Student: Which surface of the target does this minibinder cover?

Tutor: The target is a flavodoxin domain-containing protein from Bacteroidota, and the binder covers a helix, a neighbouring strand and the loop between them. All structures and outcomes here come from computational prediction, with nothing measured experimentally.

Student: These are the sequences I have.

Target: MNGLVLYKSRYGATRQYADWIATDLRLPVIDPERIDERLLAASDFLLIGTSVYNGDLLLKTWLRGNTHQLEQKKLFFFIVCAPSPDVSKHGQIIMDNIPGALLRPSTDVFFLPGRWIFSDLSPSDGRALMEKALAEDDPAKKAVLSQDSDAVKKVNIAGVLEAVRSFVP

Starting binder: MILKKGDRVLITFEDNEEMELIVALDGLKVDGPILLYLVRSGDDEFRPLIAKNEAFFFAEGEPPRRIKVEILN

The predicted pose of the binder on its target:
Amino acid sequence: MNGLVLYKSRYGATRQYADWIATDLRLPVIDPERIDERLLAASDFLLIGTSVYNGDLLLKTWLRGNTHQLEQKKLFFFIVCAPSPDVSKHGQIIMDNIPGALLRPSTDVFFLPGRWIFSDLSPSDGRALMEKALAEDDPAKKAVLSQDSDAVKKVNIAGVLEAVRSFVP
Amino acid sequence: MILKKGDRVLITFEDNEEMELIVALDGLKVDGPILLYLVRSGDDEFRPLIAKNEAFFFAEGEPPRRIKVEILN
């Protein structure tokens, strides 16, 4: 049974998770924006990694453009979110970004905490995060939004690994 | 209890507030053992309902509110 790891990363957190997952599962990593039709066609399952940005997945357009190729495959999504995840938003992120044809009982979705390093952010991304911090009424949450935060840890992939290994005996 | 797309459900909060909702899709596995359902009333926005360890939660806001769920069919 053949699998691939596909991911899109803006600041490196998703890349780091994808690298850890691919190494531990001994799977190839492929850039979804490069055409590799033979490997995609030969794959039985896919791990698809993407970060979320203002409610949008980096791979939203790619998923929409490739829905028919993905419909027959077992899918594991790993979505890299804020360092302090807001679980109440996870359902909406899924509904807004992942085509309904891919949301089957067999599909697995994982939300992995990411990182914010202010010196790495674009000016617009840094401004958006500062605006969220200014709008936040809870002082503890405001403090978290106002400083660097890195929740990327290898232990966070354990659930992804278990789900894939349970699928592939 | 497993909910299915199309189920009519009555959810009851701990303060006895009640809501009738329709399940929009079969449960989706999130983070392993958690099932995520999207539910709504009429044409309203979808709202998240999660099932973990046989308990149900209405996962709108923080913290998620524990609920009882009854399938009305």
């Amino acid at each position: 049974m053949n699998g691939l790891v596909l991911y899109k990363s803006r600041y490196g957190a998703t890349r780091q998770y994808a690298d850890w997952i691919a190494t531990d599962l001994r799977l190839p990593v492929i850039d979804p924006e490069r055409i590799d039709e033979r490997l995609l066609a030969a794959s039985d399952f896919l791990l698809i990694g993407t970060s979320v940005y203002n409610g949008d997945l980096l791979l939203k357009t790619w998923l929409r453009g490739n829905t028919h190729q993905l419909e027959q495959k077992k899918l594991f999504f790993f979505i890299v979110c804020a360092p302090s995840p807001d679980v109440s938003k996870h359902g909406q992120i899924i509904m807004d970004n992942i085509p309904g044809a891919l949301l089957r009982p067999s599909t697995d979705v994982f939300f992995l905490p990411g990182r914010w390093i202010f010196s790495d952010l674009s000016p617009s991304d840094g401004r958006a995060l500062m605006e969220k911090a200014l709008a936040e009424d809870d002082p503890a949450k405001k403090a978290v939004l106002s400083q660097d935060s890195d929740a990327v840890k290898k232990v966070n992939i354990a659930g992804v690994l278990e789900a894939v290994r349970s699928f592939v005996p | 209890m497993i909910l299915k797309k199309g189920d009519r459900v009555l959810i009851t909060f701990e303060d006895n507030e009640e809501m009738e909702l329709i399940v929009a899709l079969d449960g989706l596995k999130v983070d392993g053992p958690i099932l995520l359902y999207l539910v709504r009333s009429g044409d309203d926005e979808f709202r998240p309902l999660i099932a973990k360890n046989e308990a149900f939660f209405f996962a709108e806001g923080e913290p998620p509110r524990r609920i009882k769920v009854e399938i009305l069919n």

How do they meet?

Tutor: Binder Lys29 and Asp31 hydrogen-bond to the backbone of target Val109, pairing the two proteins' strands. Lys29 also forms a salt bridge with target Asp108, and binder Val30 rests against target Phe111. On the helix, target Met95 meets binder Leu25, Leu38 and Phe46. This design is our baseline until a mutant improves on it.

Student: What does Gly27→Lys do to the binder?

Tutor: The predicted effect is negative. Gly27 sits in a loop, grazing target Pro105, and with lysine the binder cannot be placed reliably. The loop may need glycine's flexibility, though that is an inference.

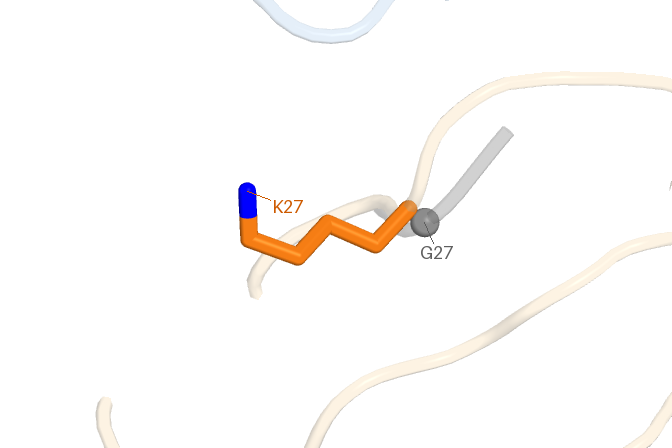
Binder Gly27→Lys, with no target residue near enough to draw; close-ups show old side chains in gray, new ones in orange and target residues in blue. These views use one predicted model apiece and draw its polar contacts as dashes; the text follows the consensus of the predictions, so the two can differ.

Student: And Leu38→Gly/Glu60→Lys/Gly61→Arg?

Tutor: That mutant is a better predicted binder and becomes the baseline. Strand residue Leu38 lay against target Gly91 and Met95, whereas glycine only brushes Met95, and binder Leu36 now settles against target Ile94 and Met95. Neither new loop residue holds a steady contact. Removing bulk may let the helix sit closer, but this mutant alone cannot assign credit.

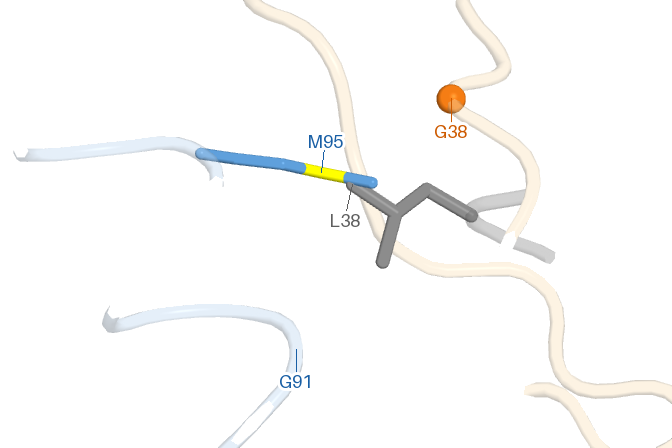
Binder Leu38→Gly beside target Gly91 and Met95.

Student: How about Gly27→Ala/Asp31→Asn/Arg47→His?

Tutor: Predicted affinity is much lower. Ala27 still skims target Pro105, and Asn31 keeps the hydrogen bonds to target Val109 and Phe111, but His47 loses arginine's faint contact with target Met95. Binder Lys29 also gives up a backbone bond to target Thr107, so the strand pairing may be loosening.

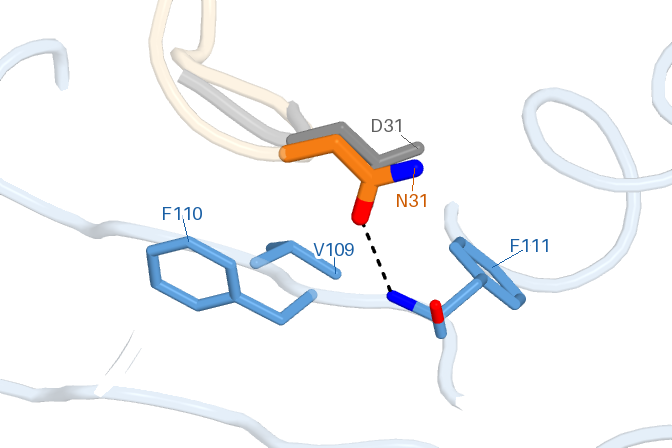
Binder Asp31→Asn with target Val109, Phe110 and Phe111.

Student: What happens with Leu25→Ile/Asp31→Leu?

Tutor: It is expected to hurt badly, and no dependable complex emerges. Loop residue Leu25 was touching target Leu103, while Asp31 bonded to the target strand. Leucine at 31 puts a greasy group beside polar backbone atoms, but the branching of Ile25 could also be responsible.

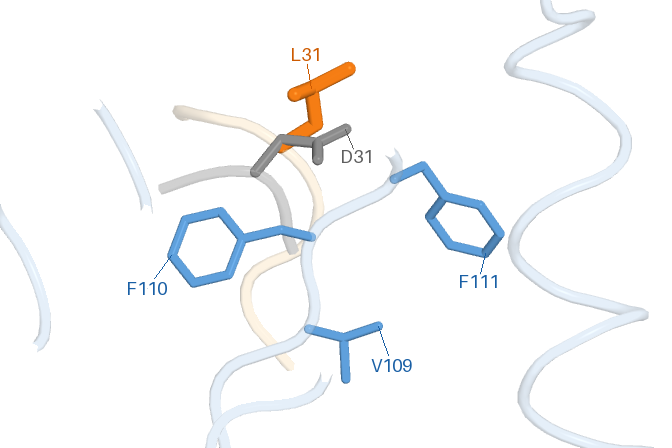
Binder Asp31→Leu with target Val109, Phe110 and Phe111.

Student: What about Phe58→Tyr/Arg61→His?

Tutor: The predicted effect is positive, and both replacements are carried forward. Neither strand position 58 nor loop position 61 touches the target steadily, before or after. Binder Pro48 gains contact with target Gln92, but the contacts do not really explain the improvement.

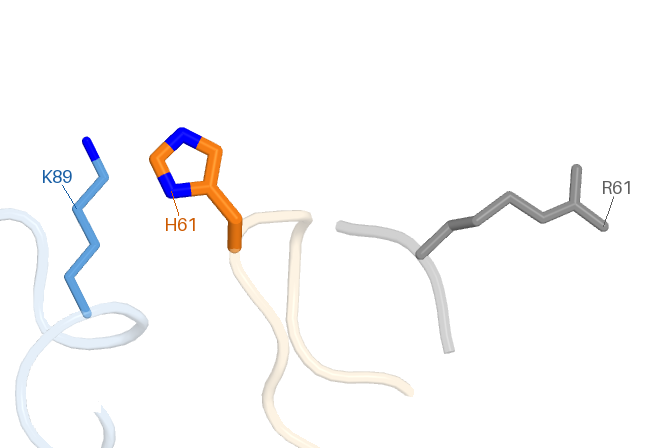
Binder Arg61→His near target Lys89, with the old binder overlaid on the new pose.

Student: How does Leu28→Ile/Asp31→Glu/Arg47→Tyr fare?

Tutor: It is a far poorer predicted binder. On the pairing strand, Leu28 touched target Leu103 and Thr107, while isoleucine meets Ile94, Leu103 and Arg104. Glu31 retains the hydrogen bonds and leans on target Phe110 and Phe111, and Tyr47 only grazes target Gln92. Binder Val30 loses target Ile94, so the new contacts may come at the cost of a good fit.

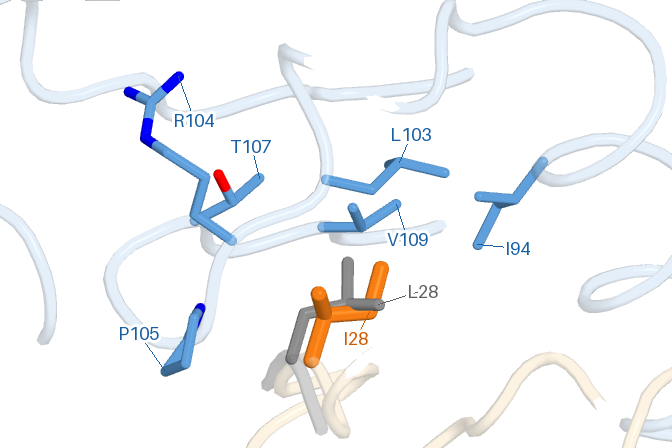
Binder Leu28→Ile among target Ile94, Leu103, Arg104, Thr107 and Val109.

Student: And Asp31→Asn by itself?

Tutor: Predicted affinity is far lower. Asparagine has nearly the same shape without the charge, and it keeps the bonds to target Val109 and Phe111. Farther away, binder Pro48 and Pro64 lose target Gln92 and Ser88. The seating on the helix may be sensitive to this position, but the local contacts offer no explanation.

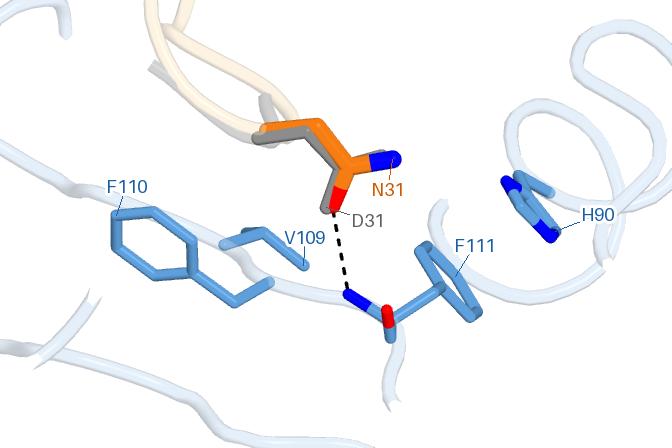
Binder Asp31→Asn with target His90, Val109, Phe110 and Phe111.

Student: What does Lys29→Ser/Asn53→Asp give?

Tutor: A strongly negative predicted effect, with the binder's position left uncertain. Lys29 bonded to the backbone of target Thr107 and Val109 and formed a salt bridge with Asp108, despite lying near the like charge of target Lys74. Serine cannot make that bridge. Loop residue Asn53 had no stable contact, but its replacement cannot be ruled out.

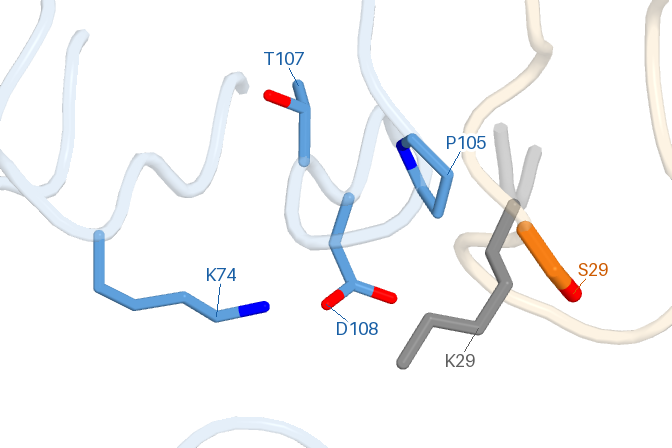
Binder Lys29→Ser near target Lys74, Thr107 and Asp108, with the mutant overlaid on the baseline pose.

Student: How about Val30→Ile/Leu36→Ile?

Tutor: This is a much poorer predicted binder, with no trustworthy docking. Both are strand residues: Val30 fitted against target Ile94 and Phe111, and Leu36 against Gly91, Ile94 and Met95. The replacements are still hydrophobic, which suggests that shape matters in at least one of these places.

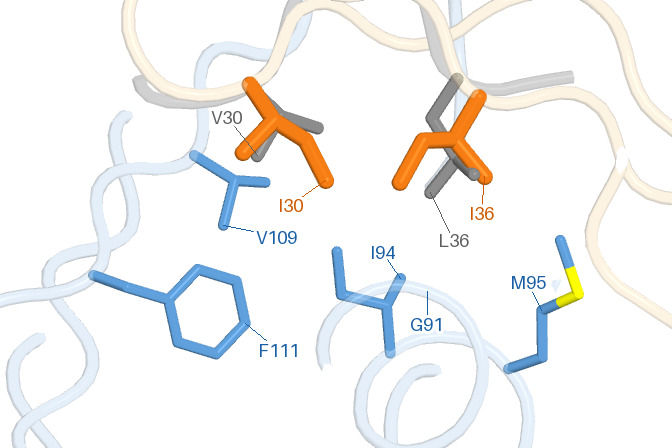
Binder Val30→Ile/Leu36→Ile with target Gly91, Ile94, Met95 and Phe111.

Student: What about Gly38→Leu?

Tutor: Restoring leucine is expected to hurt a great deal. It regains contact with target Gly91 and Met95, but the binder shifts, pulling its Val30 off target Ile94 and its Leu36 off Gly91. This isolates position 38 and supports the idea that a bulky side chain there obstructs its neighbours.

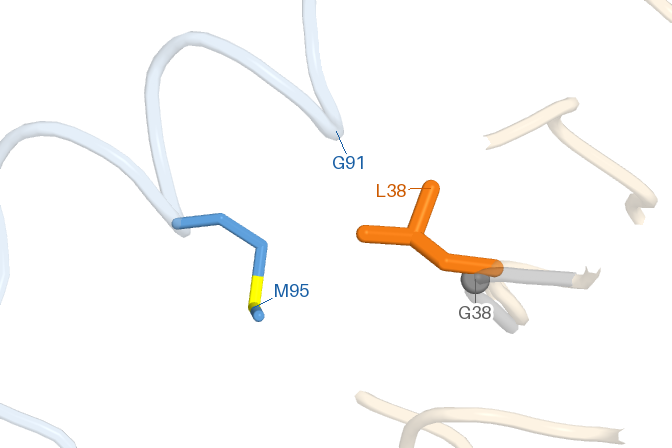
Binder Gly38→Leu beside target Gly91 and Met95, with the old binder overlaid on the new pose.

Student: And Lys29→Arg/Asp31→Ala?

Tutor: Predicted affinity is sharply lower, and the binding arrangement is unresolved. Arginine preserves the charge facing target Asp108 but changes its geometry, while alanine removes the polar side chain near target Phe111. Both affect the strand pairing, so I cannot separate them.

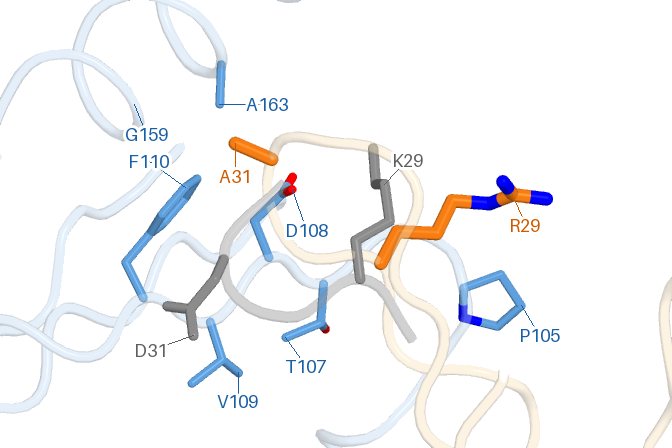
Binder Lys29→Arg/Asp31→Ala near target Thr107, Asp108, Val109 and Phe110, with the mutant overlaid on the baseline pose.

Student: What does Pro48→Ile do?

Tutor: The predicted effect is strongly positive, making this the baseline. Pro48 pressed against target Gly91, Gln92 and Met95, yet isoleucine has no lasting target contact. The binder moves, bringing its Arg47 onto Met95 and its Phe56 onto target Val87 and Ser88. Tyr58 now lies along the helix, while Lys29 lets go of target Thr107 and Asp108. Proline lacks a backbone NH and fits strands poorly, so isoleucine may regularize the binder's sheet and allow this seating.

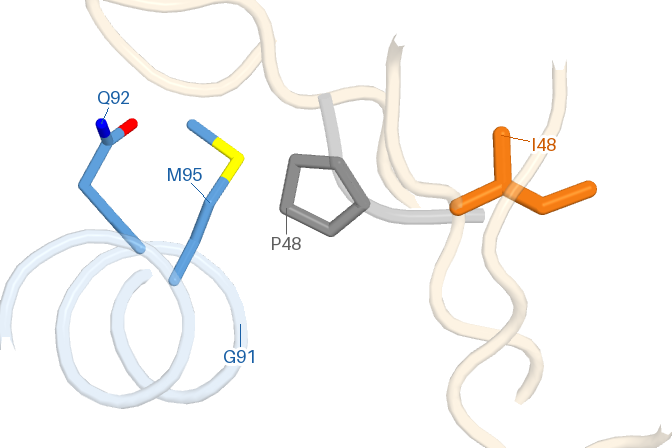
Binder Pro48→Ile with target Gly91, Gln92 and Met95.

Student: How does Phe56→Tyr/Tyr58→Phe/Glu62→Lys compare?

Tutor: Predicted affinity is about the same, so the baseline stays. Tyr56 still covers target Val87 and Ser88, and loop position 62 still brushes target Gln92. Phe58 loses the hydrogen bonds to the backbone of target Ser88 and Gly91 but stays against Gly91, Gln92 and Met95. The ring may matter more than its hydroxyl, although the other replacements could be compensating.

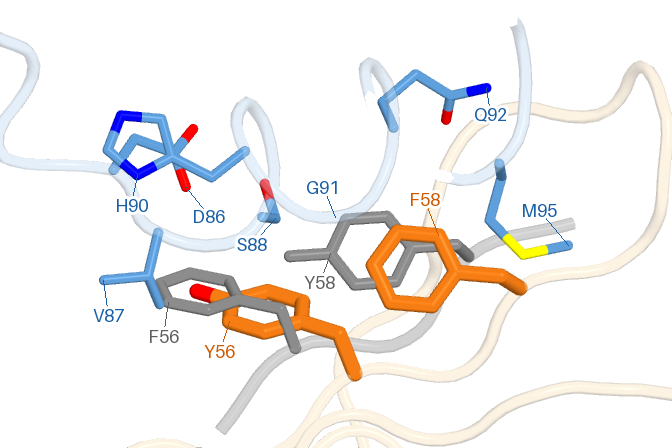
Binder Phe56→Tyr/Tyr58→Phe along target Val87, Ser88, Gly91, Gln92 and Met95.

Student: And Lys29→Phe/Tyr58→Thr?

Tutor: That pair is expected to hurt severely. Phe29 keeps the backbone bond to target Val109, but Thr58 reaches only target Gln92, and binder Phe56 loses target Val87. Threonine is probably too small to cover the helix as a ring does, though Phe29 may share the blame.

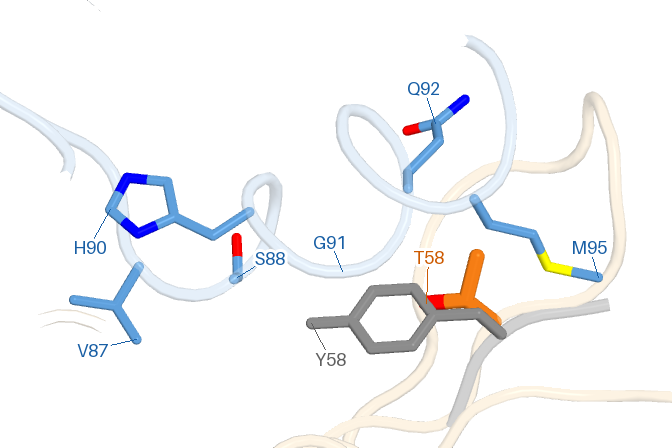
Binder Tyr58→Thr near target Ser88, Gly91, Gln92 and Met95.

Student: What about Leu28→Ala?

Tutor: It is a poorer predicted binder. Alanine still touches target Leu103, and binder Lys29 recovers target Thr107 and Asp108, but binder Tyr58 loses its bond to target Gly91. Leucine's larger nonpolar surface may help hold the binder at a favorable angle.

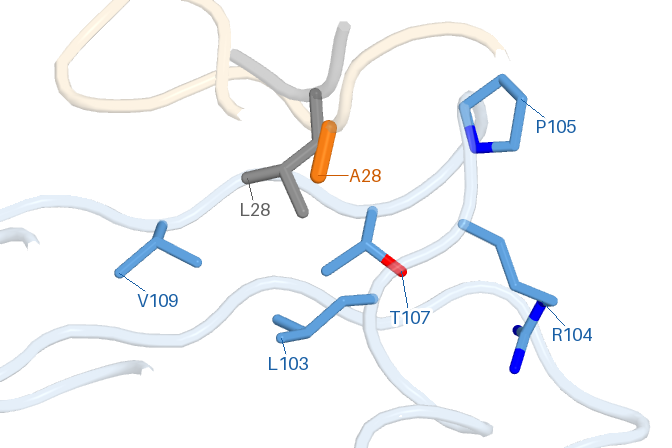
Binder Leu28→Ala near target Leu103, Pro105, Thr107 and Val109.

Student: How about Asp31→Asn/Lys60→Glu/His61→Gly?

Tutor: The predicted effect is essentially neutral, and the baseline is kept. Asn31 preserves the bonds to target Val109 and Phe111, position 60 still skims target Met95, and position 61 remains without a steady partner. Since Asn31 alone was costly earlier, either the new seating tolerates it or the loop replacements offset it.

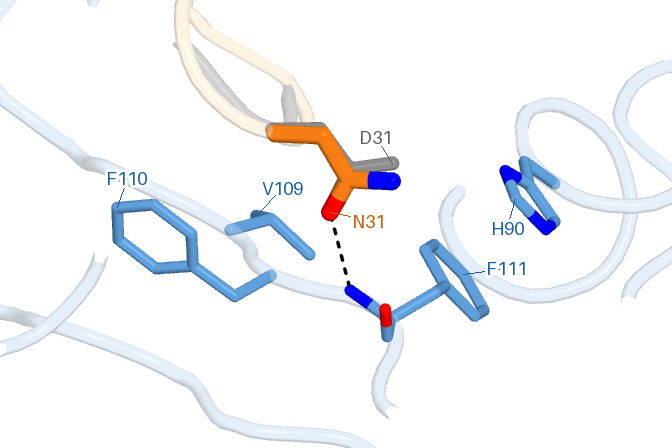
Binder Asp31→Asn beside target His90, Val109, Phe110 and Phe111.

Student: And Leu28→Gln/Ala59→Lys?

Tutor: Predicted affinity is lower. Gln28 keeps target Leu103 and adds Thr107, while Lys59, in a loop, loses alanine's light touch on target Gln92. Binder Lys29 regains its salt bridge with target Asp108, evidently to no net benefit. A polar amide may suit Leu103 poorly, but Lys59 could contribute too.

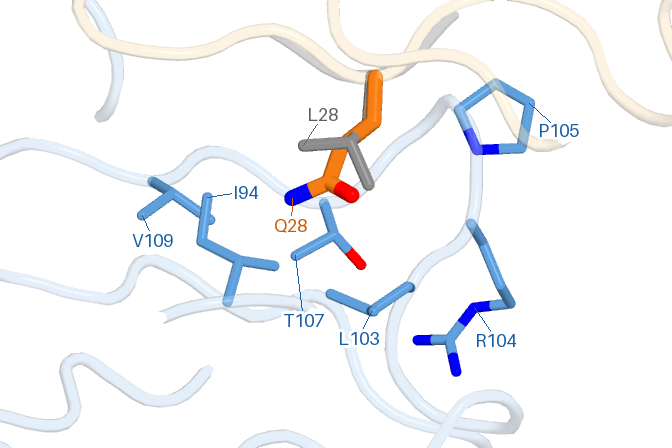
Binder Leu28→Gln near target Ile94, Leu103, Arg104 and Thr107.

Student: Which design comes out best overall?

Tutor: The one carrying Leu38→Gly/Pro48→Ile/Phe58→Tyr/Glu60→Lys/Gly61→His. It is a far better predicted binder than the start, and its interface is modelled with confidence.

Final binder: MILKKGDRVLITFEDNEEMELIVALDGLKVDGPILLYGVRSGDDEFRILIAKNEAFFYAKHEPPRRIKVEILN

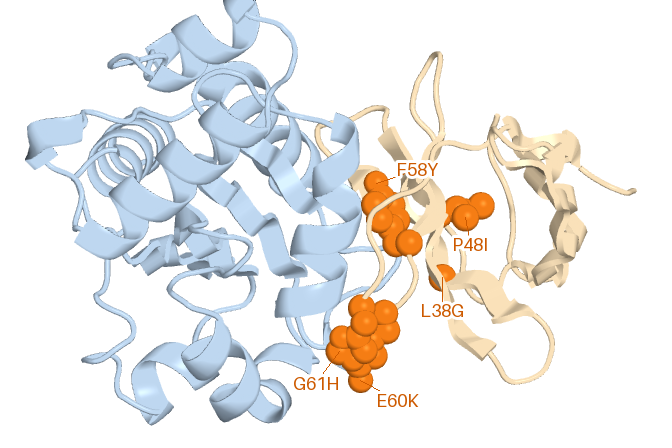
The final complex, with the target pale blue, the binder pale orange and side chains that differ from the start as orange spheres.

Student: So what does this target want from a binder?

Tutor: The predictions favor backbone pairing of binder positions 29 and 31 with target Val109, alongside close nonpolar contacts: Leu28 on target Leu103, Val30 on Phe111 and Leu36 on Ile94. Lysine at 29 and aspartate at 31 are the safest choices, although the final design does without the salt bridge and asparagine at 31 is tolerated in one setting.

On the target helix, they favor aromatic rings at binder position 56, over Val87 and Ser88, and at 58, over Gly91, Gln92 and Met95, with Arg47 also against Met95. Glycine at 38 and isoleucine at 48 seem to let that surface settle into place.

They disfavor leucine at 38, proline at 48, lysine at 27 and alanine at 28. Losing the ring at 58 or reshaping the side chains at 30 and 36 also looks risky, though those replacements appear only in combination. A residue that touches the target can still be worth replacing if its neighbours then fit better.